# Reshaping a minibinder against a Pseudovibrio hexosaminidase

The surface this binder covers on Pseudovibrio beta-N-acetylhexosaminidase is mostly loop, bordered by helices. It mixes charged side chains and exposed backbone with a largely nonpolar stretch containing proline and valine.

Target sequence: MFLKSFISGCFGPELSAEDKAFFRDQNPVGLILFARNMETPGQIRRLCDDFREAVGRADAPVFIDQEGGRVQRFGAPHVPVYPAAGEIARLYRQDEAGAKRAAYLHALLIGLDLVDLGLSGNCIPCLDMPVDGASDIIGLRAYGCDAQLVSVLGRAAMDGCLAAGVMPVMKHMPGHGHALVDSHLSLPRVSCTLEELEARDLLPFQHLRDCPMGMTAHIVFSEIDKDHPVTQSSHAIQRVIREAIGFDGVLISDDISMKALGGDLKGRVEKIVAAGCDLVLHCNGELDEMKQVAACVPEVNGKRLERLEAAMARNTQVFNGDETHLRTEFDELCAAARRIDA

Starting binder, 92 residues: MTREEIERAFRQFQRFLEEQLAELQEALRERRRHSGGLEGDIEDLLELVMHMRRQFEHSDDFPGGFRAEAEEFFDQAIDALQDLLREVRRRR

Folding the sequences together gives this model.
């Protein structure tokens, strides 16, 4: 069975017989988990094992959004809760080396929790740089608004993921920092020119263009493509993401189940594939929708396969250091960051 | 998990949530035009709190006196988030 060009959610904490048959027959590249899928460590590990057994690939990636702050799908009491990227970044101006170390350890320690649970991918770093007025949409999910700061801390986080054996996914290309509307409510429209983006928003993505995977934004950049969000725009993907950023890794759409995209699911998937995303992301775990997505995506071959194989080759490390010592060091750095006024 | 480990996890989560609430409250005071994103943030945090509450409630080694304290904290946190959510919605 050839791989199909999507990453799929699942409905609950366990795969039904119908879910297992679907995954066996359609063989998505990976799975993504949310709080509804995660009750206990043992259950989570069994869910990951059942998915990998169903697709017949022991290394099939299982992803999560474990950013820290308000975006954590699993936490206390089973694993620690972690601060948001922006909380760590408070340390940067007084102690750049400490901030870099904290961002590295943040991603590494989260990654170790994830590997212990059977997961192998995390959708970090967020490299978005909010403008005034937009900061309440991204908030502390962003490291900050300075390209050098975001590039340094974002790379540290990417390195931390890889050191833990966890696939990083940088997001949300070409930048979500100008969006003044939450994409869950309506599709944001932004009037930035490519030149304006190159001068600011693209810089962290350019610095991290060697990241194995990246995710698009559901934003209409009207000066680039007035009719389509980036996720569905061949012009935005080719001109901005592949050329201006120079990203040649695996490009994943943001979640296509978001109603703000409009149209039916088949139409959304077809536009995303035609636009040049390598993988379609469908998160809600509704089996009837999962079947519609699978029917519309291509097999992973050609350039998609080359990119996927290169990404998987980057994610082979096994951590063997002193985790307890690193957690103590991280806690001290976080305490230092908390003492700094925002 | 031991009782000590569960208590440590609760104290960590308690500190985390207090920090998130303070940030949301400050964001609400400073931002008048873009409450839609703040609404989503409050909803996300409320969902996280409810999920964590269920995890603590199902812990086998949860001490009785400590359980009452944790339940009161979760009640107060949910009430505070619901109050913030109502305020954000009023401003729309």
């Amino acid at each position: 069975m050839f791989l199909k060009s999507f990453i799929s959610g699942c409905f609950g904490p366990e795969l039904s017989a119908e879910d297992k048959a679907f995954f066996r027959d359609q063989n998505p590249v990976g799975l993504i988990l949310f709080a509804r899928n995660m009750e206990t460590p043992g259950q989570i590990r069994r869910l990951c094992d059942d998915f990998r057994e169903a697709v017949g690939r022991a290394d099939a990636p299982v992803f999560i959004d474990q950013e820290g702050g308000r975006v954590q799908r699993f936490g206390a009491p089973h694993v620690p809760v972690y601060p948001a990227a922006g909380e760590i970044a408070r340390l940067y101006r007084q102690d750049e080396a400490g901030a870099k170390r904290a961002a590295y350890l943040h991603a590494l320690l989260i990654g170790l929790d994830l590997v212990d649970l059977g997961l192998s991918g995390n959708c970090i770093p967020c490299l978005d740089m909010p403008v005034d007025g937009a900061s309440d949409i991204i908030g502390l999910r962003a490291y900050g608004c300075d390209a050098q700061l975001v590039s340094v801390l974002g790379r540290a986080a990417m390195d931390g993921c890889l050191a833990a054996g966890v696939m990083p996914v940088m997001k949300h290309m070409p930048g979500h920092g100008h969006a003044l509307v939450d994409s869950h409510l309506s599709l944001p429209r932004v009037s930035c020119t490519l030149e304006e983006l190159e001068a600011r928003d693209l810089l962290p993505f350019q610095h991290l263009r060697d990241c194995p995977m990246g995710m698009t934004a559901h934003i209409v950049f009207s000066e680039i493509d007035k009719d389509h969000p980036v996720t569905q725009s061949s012009h935005a993907i080719q001109r901005v993401i592949r050329e201006a950023i120079g990203f040649d890794g695996v490009l994943i759409s943001d979640d296509i189940s978001m109603k703000a995209l409009g149209g039916d699911l088949k139409g959304r998937v077809e536009k995303i594939v035609a636009a040049g995303c390598d993988l379609v992301l469908h998160c809600n775990g509704e089996l009837d929708e999962m079947k519609q997505v699978a029917a519309c995506v291509p097999e992973v071959n050609g350039k998609r396969l080359e990119r996927l194989e290169a990404a998987m080759a980057r994610n082979t490390q096994v951590f063997n250091g002193d985790e307890t010592h690193l957690r103590t060091e991280f806690d001290e750095l976080c305490a230092a960051a908390r003492r700094i006024d925002a | 998990m031991t009782r000590e480990e569960i208590e440590r996890a609760f104290r960590q989560f308690q500190r985390f949530l207090e920090e998130q609430l303070a940030e949301l409250q400050e964001a609400l005071r400073e931002r008048r035009r873009h409450s839609g994103g703040l609404e989503g943030d409050i909803e996300d945090l409320l969902e996280l709190v409810m999920h964590m509450r269920r995890q603590f409630e199902h812990s086998d080694d949860f001490p009785g006196g400590f359980r009452a304290e944790a339940e009161e904290f979760f009640d107060q946190a949910i009430d505070a988030l619901q109050d913030l959510l109502r305020e954000v919605r009023r401003r729309r």

The binder meets this surface mainly through its first two helices. At the start, its F13, M52 and F56 rest against the target loop running from F74 to V81, while its D41 pairs with target R70. All structures and effects on binding described here are computed, not measured. Each mutant is made from the current lead, the best design so far, and compared with it.

## D to N at position 41 and H to D at position 51

Is this double mutant going to bind the target worse?

Prediction: No, better, and both replacements carry forward. On helix 2, N41 trades the salt bridge with target R70 for a hydrogen bond and also touches target I138. D51 stays against target A35 but gives up the histidine's backbone hydrogen bonds and its contact with target F74. The binder shifts, bringing its Q20 and L48 to R70. This new seating may explain the gain, though neither replacement can be credited alone.

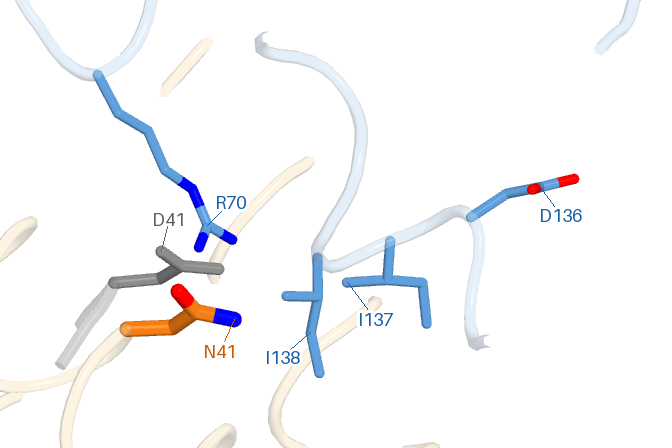
D to N at position 41, with the old side chain gray, the new one orange, and target R70, D136, I137 and I138 blue. These views use one predicted model apiece and draw its polar contacts as dashes; the text goes by what most predictions agree on, which may be fewer bonds.

## D to Q at position 44

Does glutamine here make the binder stickier to the target?

Prediction: No, far less sticky. D44, on helix 2, has no lasting target contact, whereas Q44 leans on target R70. Elsewhere, binder I6 leaves target P77 and binder M1 meets target H78. These small changes do not explain so large a drop.

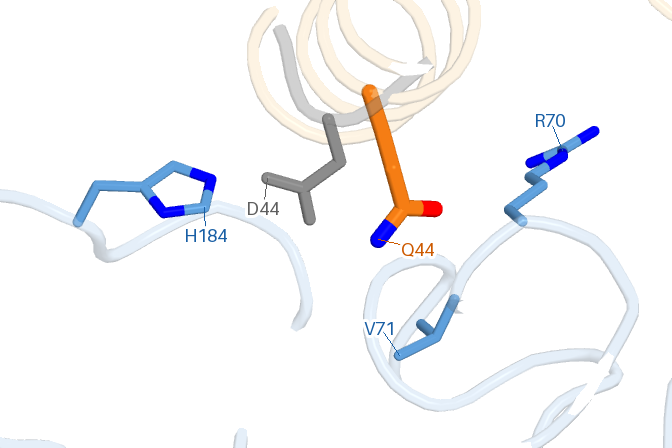
D to Q at position 44, with target R70, V71 and H184.

## S to P at position 35

Is it true that this proline would leave binding unaffected?

Prediction: No, binding would drop. Neither residue at this loop position holds the target steadily, but binder Q20 loses its hydrogen bond to target R70, and binder N41 its packing there. Proline restricts the backbone, so it may disturb how the flanking helices sit.

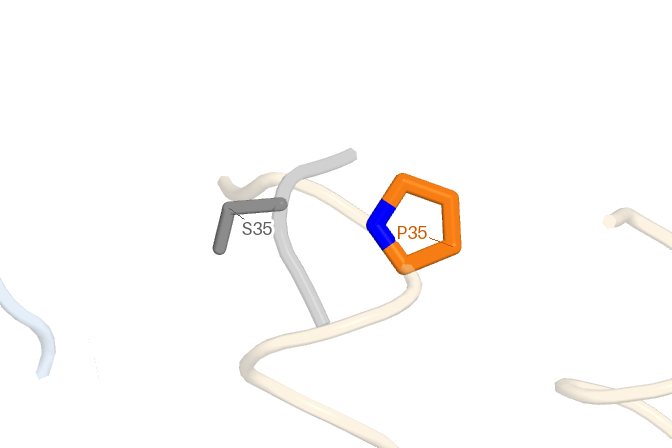
S to P at position 35, with the old binder laid onto the new pose and no target residue near enough to draw.

## I to K at position 6

Is the lysine mutant going to bind the target worse?

Prediction: No, far better, and it becomes the current lead. On helix 1, both side chains lie against target P77. Binder Q12, Q20 and M52 gain packing against target V81, R70 and F74 respectively, while binder F13 and N41 lose some. Lysine may preserve the nonpolar contact while offering water a charged tip, though the contacts leave the size of the gain unexplained.

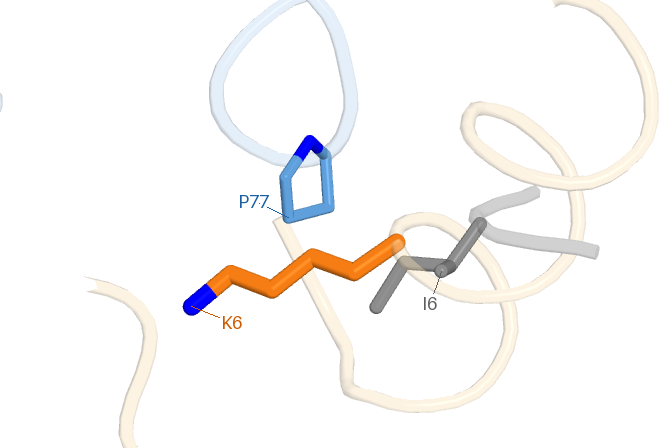
I to K at position 6, with target P77.

## R to V at position 3, A to Y at 9, L to V at 45 and F to L at 62

Do these replacements make the binder stickier?

Prediction: Yes, stickier, and all four are kept. Where A9 on helix 1 only grazes the target loop, Y9 lies across its A76, P77, V79 and P80. On helix 2, V45 gains contact with target R70. Binder L62 eases off target P77, and position 3 stays out of the interface. A broad ring plausibly suits this nonpolar patch, but its contribution is not isolated.

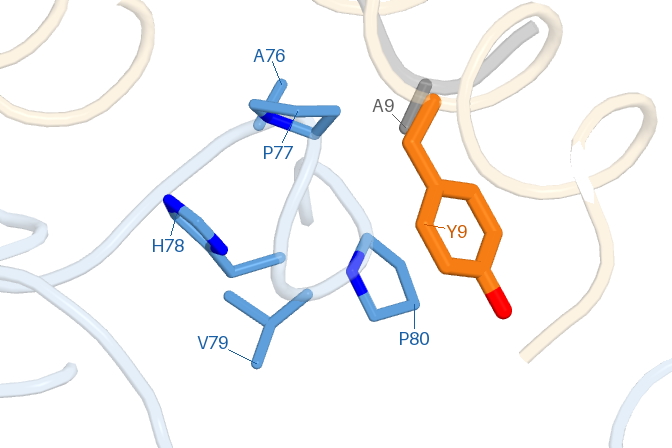
A to Y at position 9, with target A76 through P80.

## F to Q at position 10

Is it true that glutamine here would leave binding unaffected?

Prediction: No, binding would drop sharply. Binder F10 only brushes target A76, yet the mutant cannot be placed reliably on the target. The ring may support the binder's own hydrophobic core, a role that polar glutamine would fill poorly.

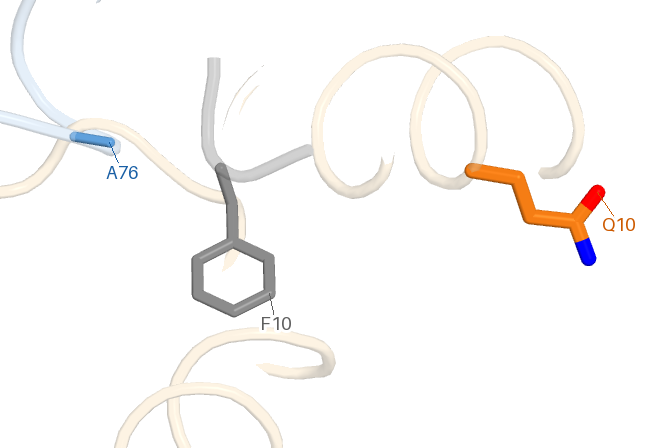
F to Q at position 10, with target A76 and the mutant laid onto the earlier pose.

## M to L at position 1

Is the leucine mutant going to bind worse?

Prediction: No, about equally, so the current lead stands. Both residues touch target H78 from the start of the binder chain, suggesting that either nonpolar side chain serves. A hydrogen bond from binder S35 to target D136 disappears without evident cost.

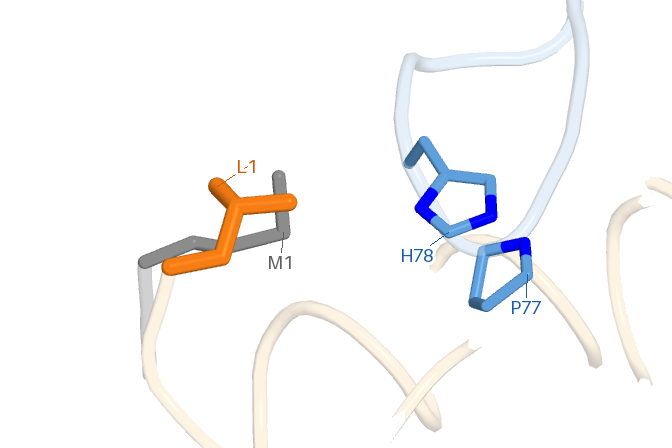
M to L at position 1, with target P77 and H78.

## L to N at position 48 and Q to Y at position 55

Does this pair make the binder stickier?

Prediction: No, far less sticky, and no dependable pose emerges. On helix 2 of the current lead, L48 presses against target R70, and Q55 hydrogen-bonds to the backbone of target M38, R73 and G75. Bulky tyrosine probably cannot reproduce that network, and asparagine offers less nonpolar surface than leucine. Either could be responsible.

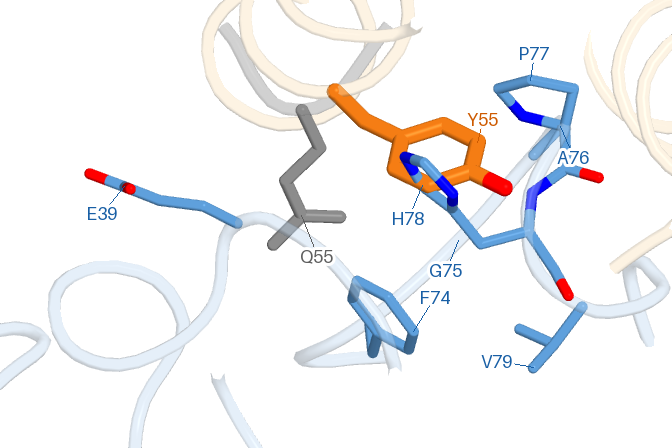
Q to Y at position 55, laid onto the earlier pose, with target E39 and F74 through V79.

## Q to E at position 20

Is it true that glutamate here would leave binding unaffected?

Prediction: Yes, essentially unaffected, and Q20 stays. This helix 1 position still packs against target R70, with a salt bridge in place of the hydrogen bond. The cost of drawing a charge out of water may cancel the added attraction.

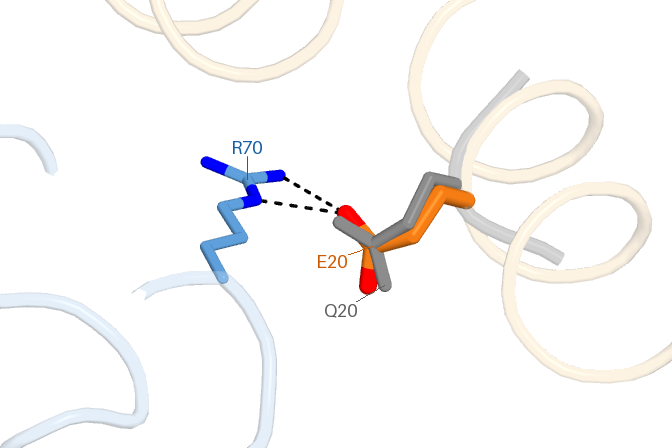
Q to E at position 20, with target R70.

## M to P at position 1 and D to Q at position 44

Is this mutant going to bind worse?

Prediction: No, about equally, and neither replacement is kept. Binder P1 retains the contact with target H78, while binder Q44 adds packing and a hydrogen bond to target R70. Glutamine at 44 is very costly in the earlier design, so its effect apparently depends on the surrounding sequence.

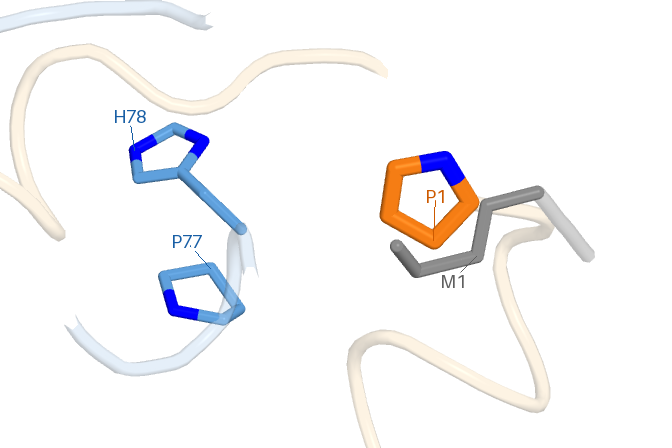
M to P at position 1, with target P77 and H78.

## G to D at position 37

Does aspartate here make the binder stickier?

Prediction: No, about equally sticky, so glycine remains. G37 on helix 2 has no stable target contact, and D37 merely skims target S135 and D182. Binder S35 and N41 lose hydrogen bonds to target D136, suggesting that this edge contributes little.

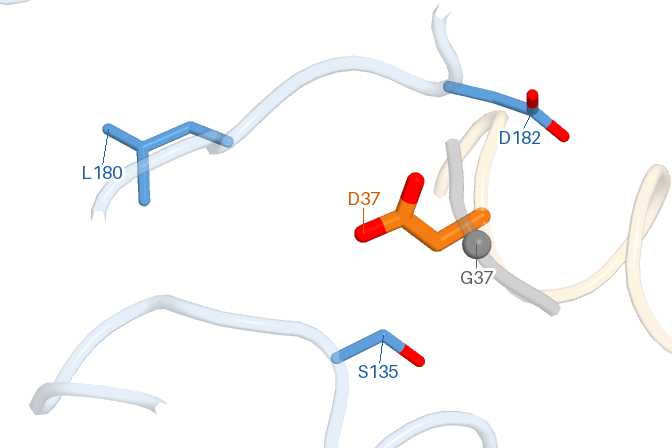
G to D at position 37, with target S135, L180 and D182.

## K to I at position 6 and H to Y at position 58

Is it true that this pair would leave binding unaffected?

Prediction: No, binding would drop. On helix 2, Y58 keeps the histidine's contact with target E39, adds a hydrogen bond to it and reaches target T40. Binder I6 still meets target P77, but binder Q12 lets go of target V81. Given the earlier result at position 6, losing lysine is the likelier cause.

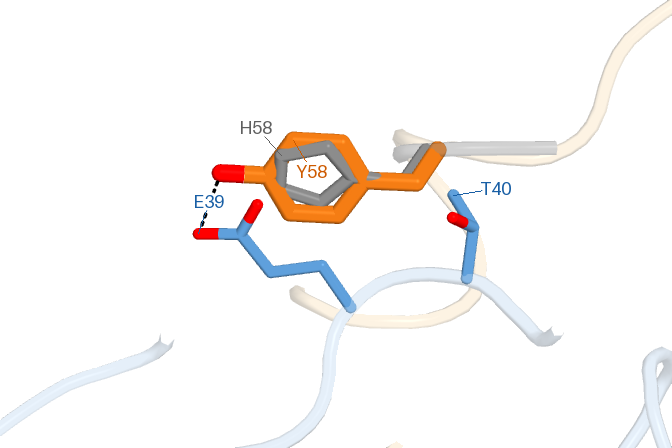
H to Y at position 58, with target E39 and T40.

## G to D at position 37 and M to Q at position 50

Is this mutant going to bind worse?

Prediction: No, about equally, and the current lead stands. Position 50 on helix 2 makes no regular target contact with either side chain. Binder D37 brings a negative charge near target D136 and D182, but water may screen the repulsion.

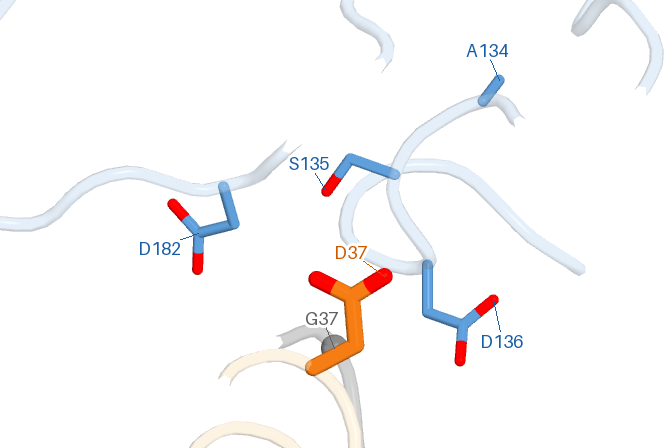
G to D at position 37, with target A134, S135, D136 and D182.

## K to V at position 6, Q to W at 20, N to Q at 41 and L to E at 48

Do these replacements make the binder stickier?

Prediction: No, far less sticky, and its placement becomes uncertain. Binder Q20, N41 and L48 all contact target R70 in the current lead. Changing their size and charge together may spoil that fit, while the lysine beside target P77 also goes. The effects cannot be separated.

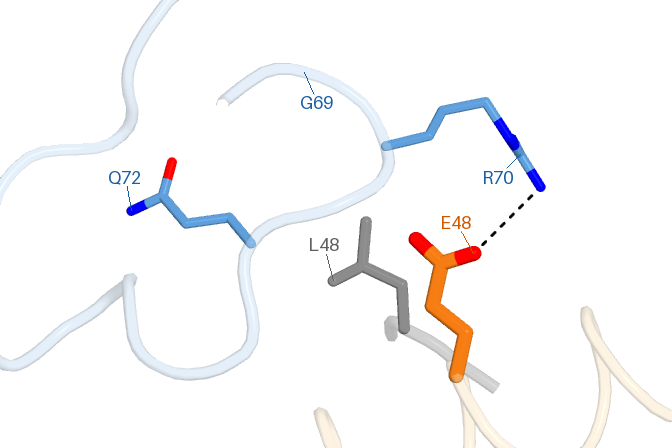
L to E at position 48, laid onto the earlier pose, with target G69, R70 and Q72.

## F to M at position 10, Q to I at 12, E to Q at 23 and L to I at 62

Is it true that this set would leave binding unaffected?

Prediction: No, binding would fall steeply. The binder moves, its Q20 leaves target R70, and none of the new residues holds the target. Isoleucine cannot make the side-chain hydrogen bond that binder Q12 offers the backbone of target V81. The other three original residues touch the target only lightly, but losing F10 is also suspect, given the earlier result there.

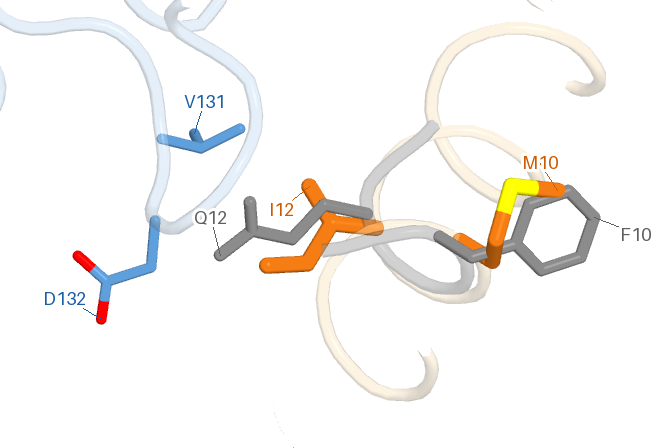
Q to I at position 12 and F to M at position 10, with target V131 and D132 and the old binder laid onto the new pose.

## Q to E at position 20 and D to Q at position 44

Is this mutant going to bind worse?

Prediction: No, about equally, and it is not carried forward. Binder E20 forms a salt bridge with target R70 and binder Q44 adds a hydrogen bond there, while contacts with target D136 and F74 are lost. The changes may offset one another, or R70 may already have enough partners.

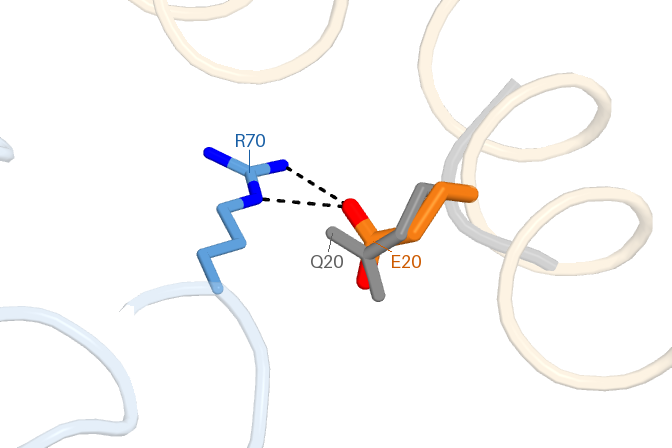
Q to E at position 20, with target R70.

## Q to D at position 20, N to K at 41, V to W at 45 and S to W at 59

Do these replacements make the binder stickier?

Prediction: No, far less sticky, with no reliable pose. In the current lead, Q20, N41 and V45 surround target R70, and loop residue S59 touches target P77. Lysine could repel the arginine, aspartate may fall short of it, and the tryptophans may crowd either site. No single cause is established.

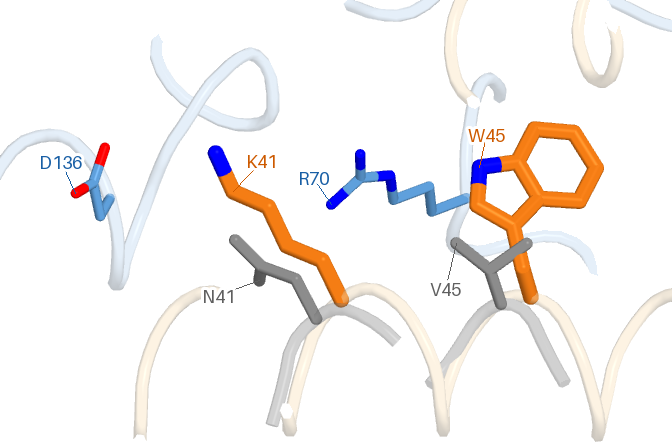
N to K at position 41 and V to W at position 45, laid onto the earlier pose, with target R70 and D136.

## What this target asks of a binder

The best design overall is the mutant that introduces Y9, predicted to bind far better than the start. Its replacements are V3, K6, Y9, N41, V45, D51 and L62.

Final sequence: MTVEEKERYFRQFQRFLEEQLAELQEALRERRRHSGGLEGNIEDVLELVMDMRRQFEHSDDLPGGFRAEAEEFFDQAIDALQDLLREVRRRR

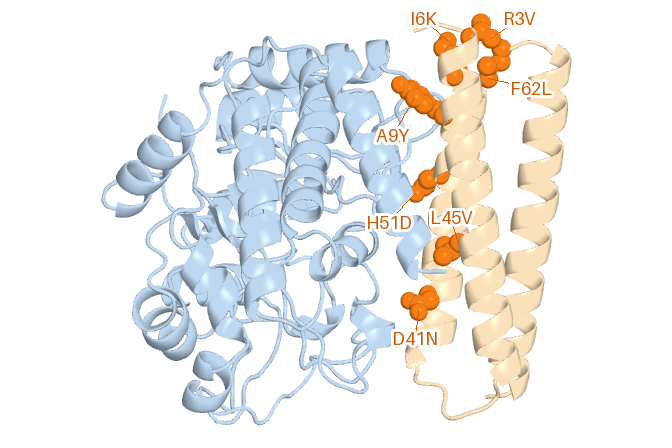
The final complex, with the target pale blue, the binder pale orange and side chains that differ from the start as orange spheres.

The predictions favor a binder that holds two neighboring sites. Along the target loop from F74 to V81, they favor lysine at binder position 6, the only gain traced to a single replacement. It is accompanied by aromatic or nonpolar side chains at 9, 13, 52 and 56, and by glutamines at 12 and 55 that bond to the target's backbone. Around target R70, they favor hydrogen-bonding partners at binder positions 20 (glutamine or glutamate) and 41 (asparagine), with nonpolar packing from 16, 45 and 48.

The predictions disfavor proline at 35 and the loss of binder F10, so limited target contact does not make a position safe to change. They also disfavor combinations that replace L48 and Q55, or that put tryptophan or positive charge beside target R70. The replacements tried at binder positions 1, 37 and 50 make little computed difference, and further polar bonds to R70 bring the final design no predicted gain.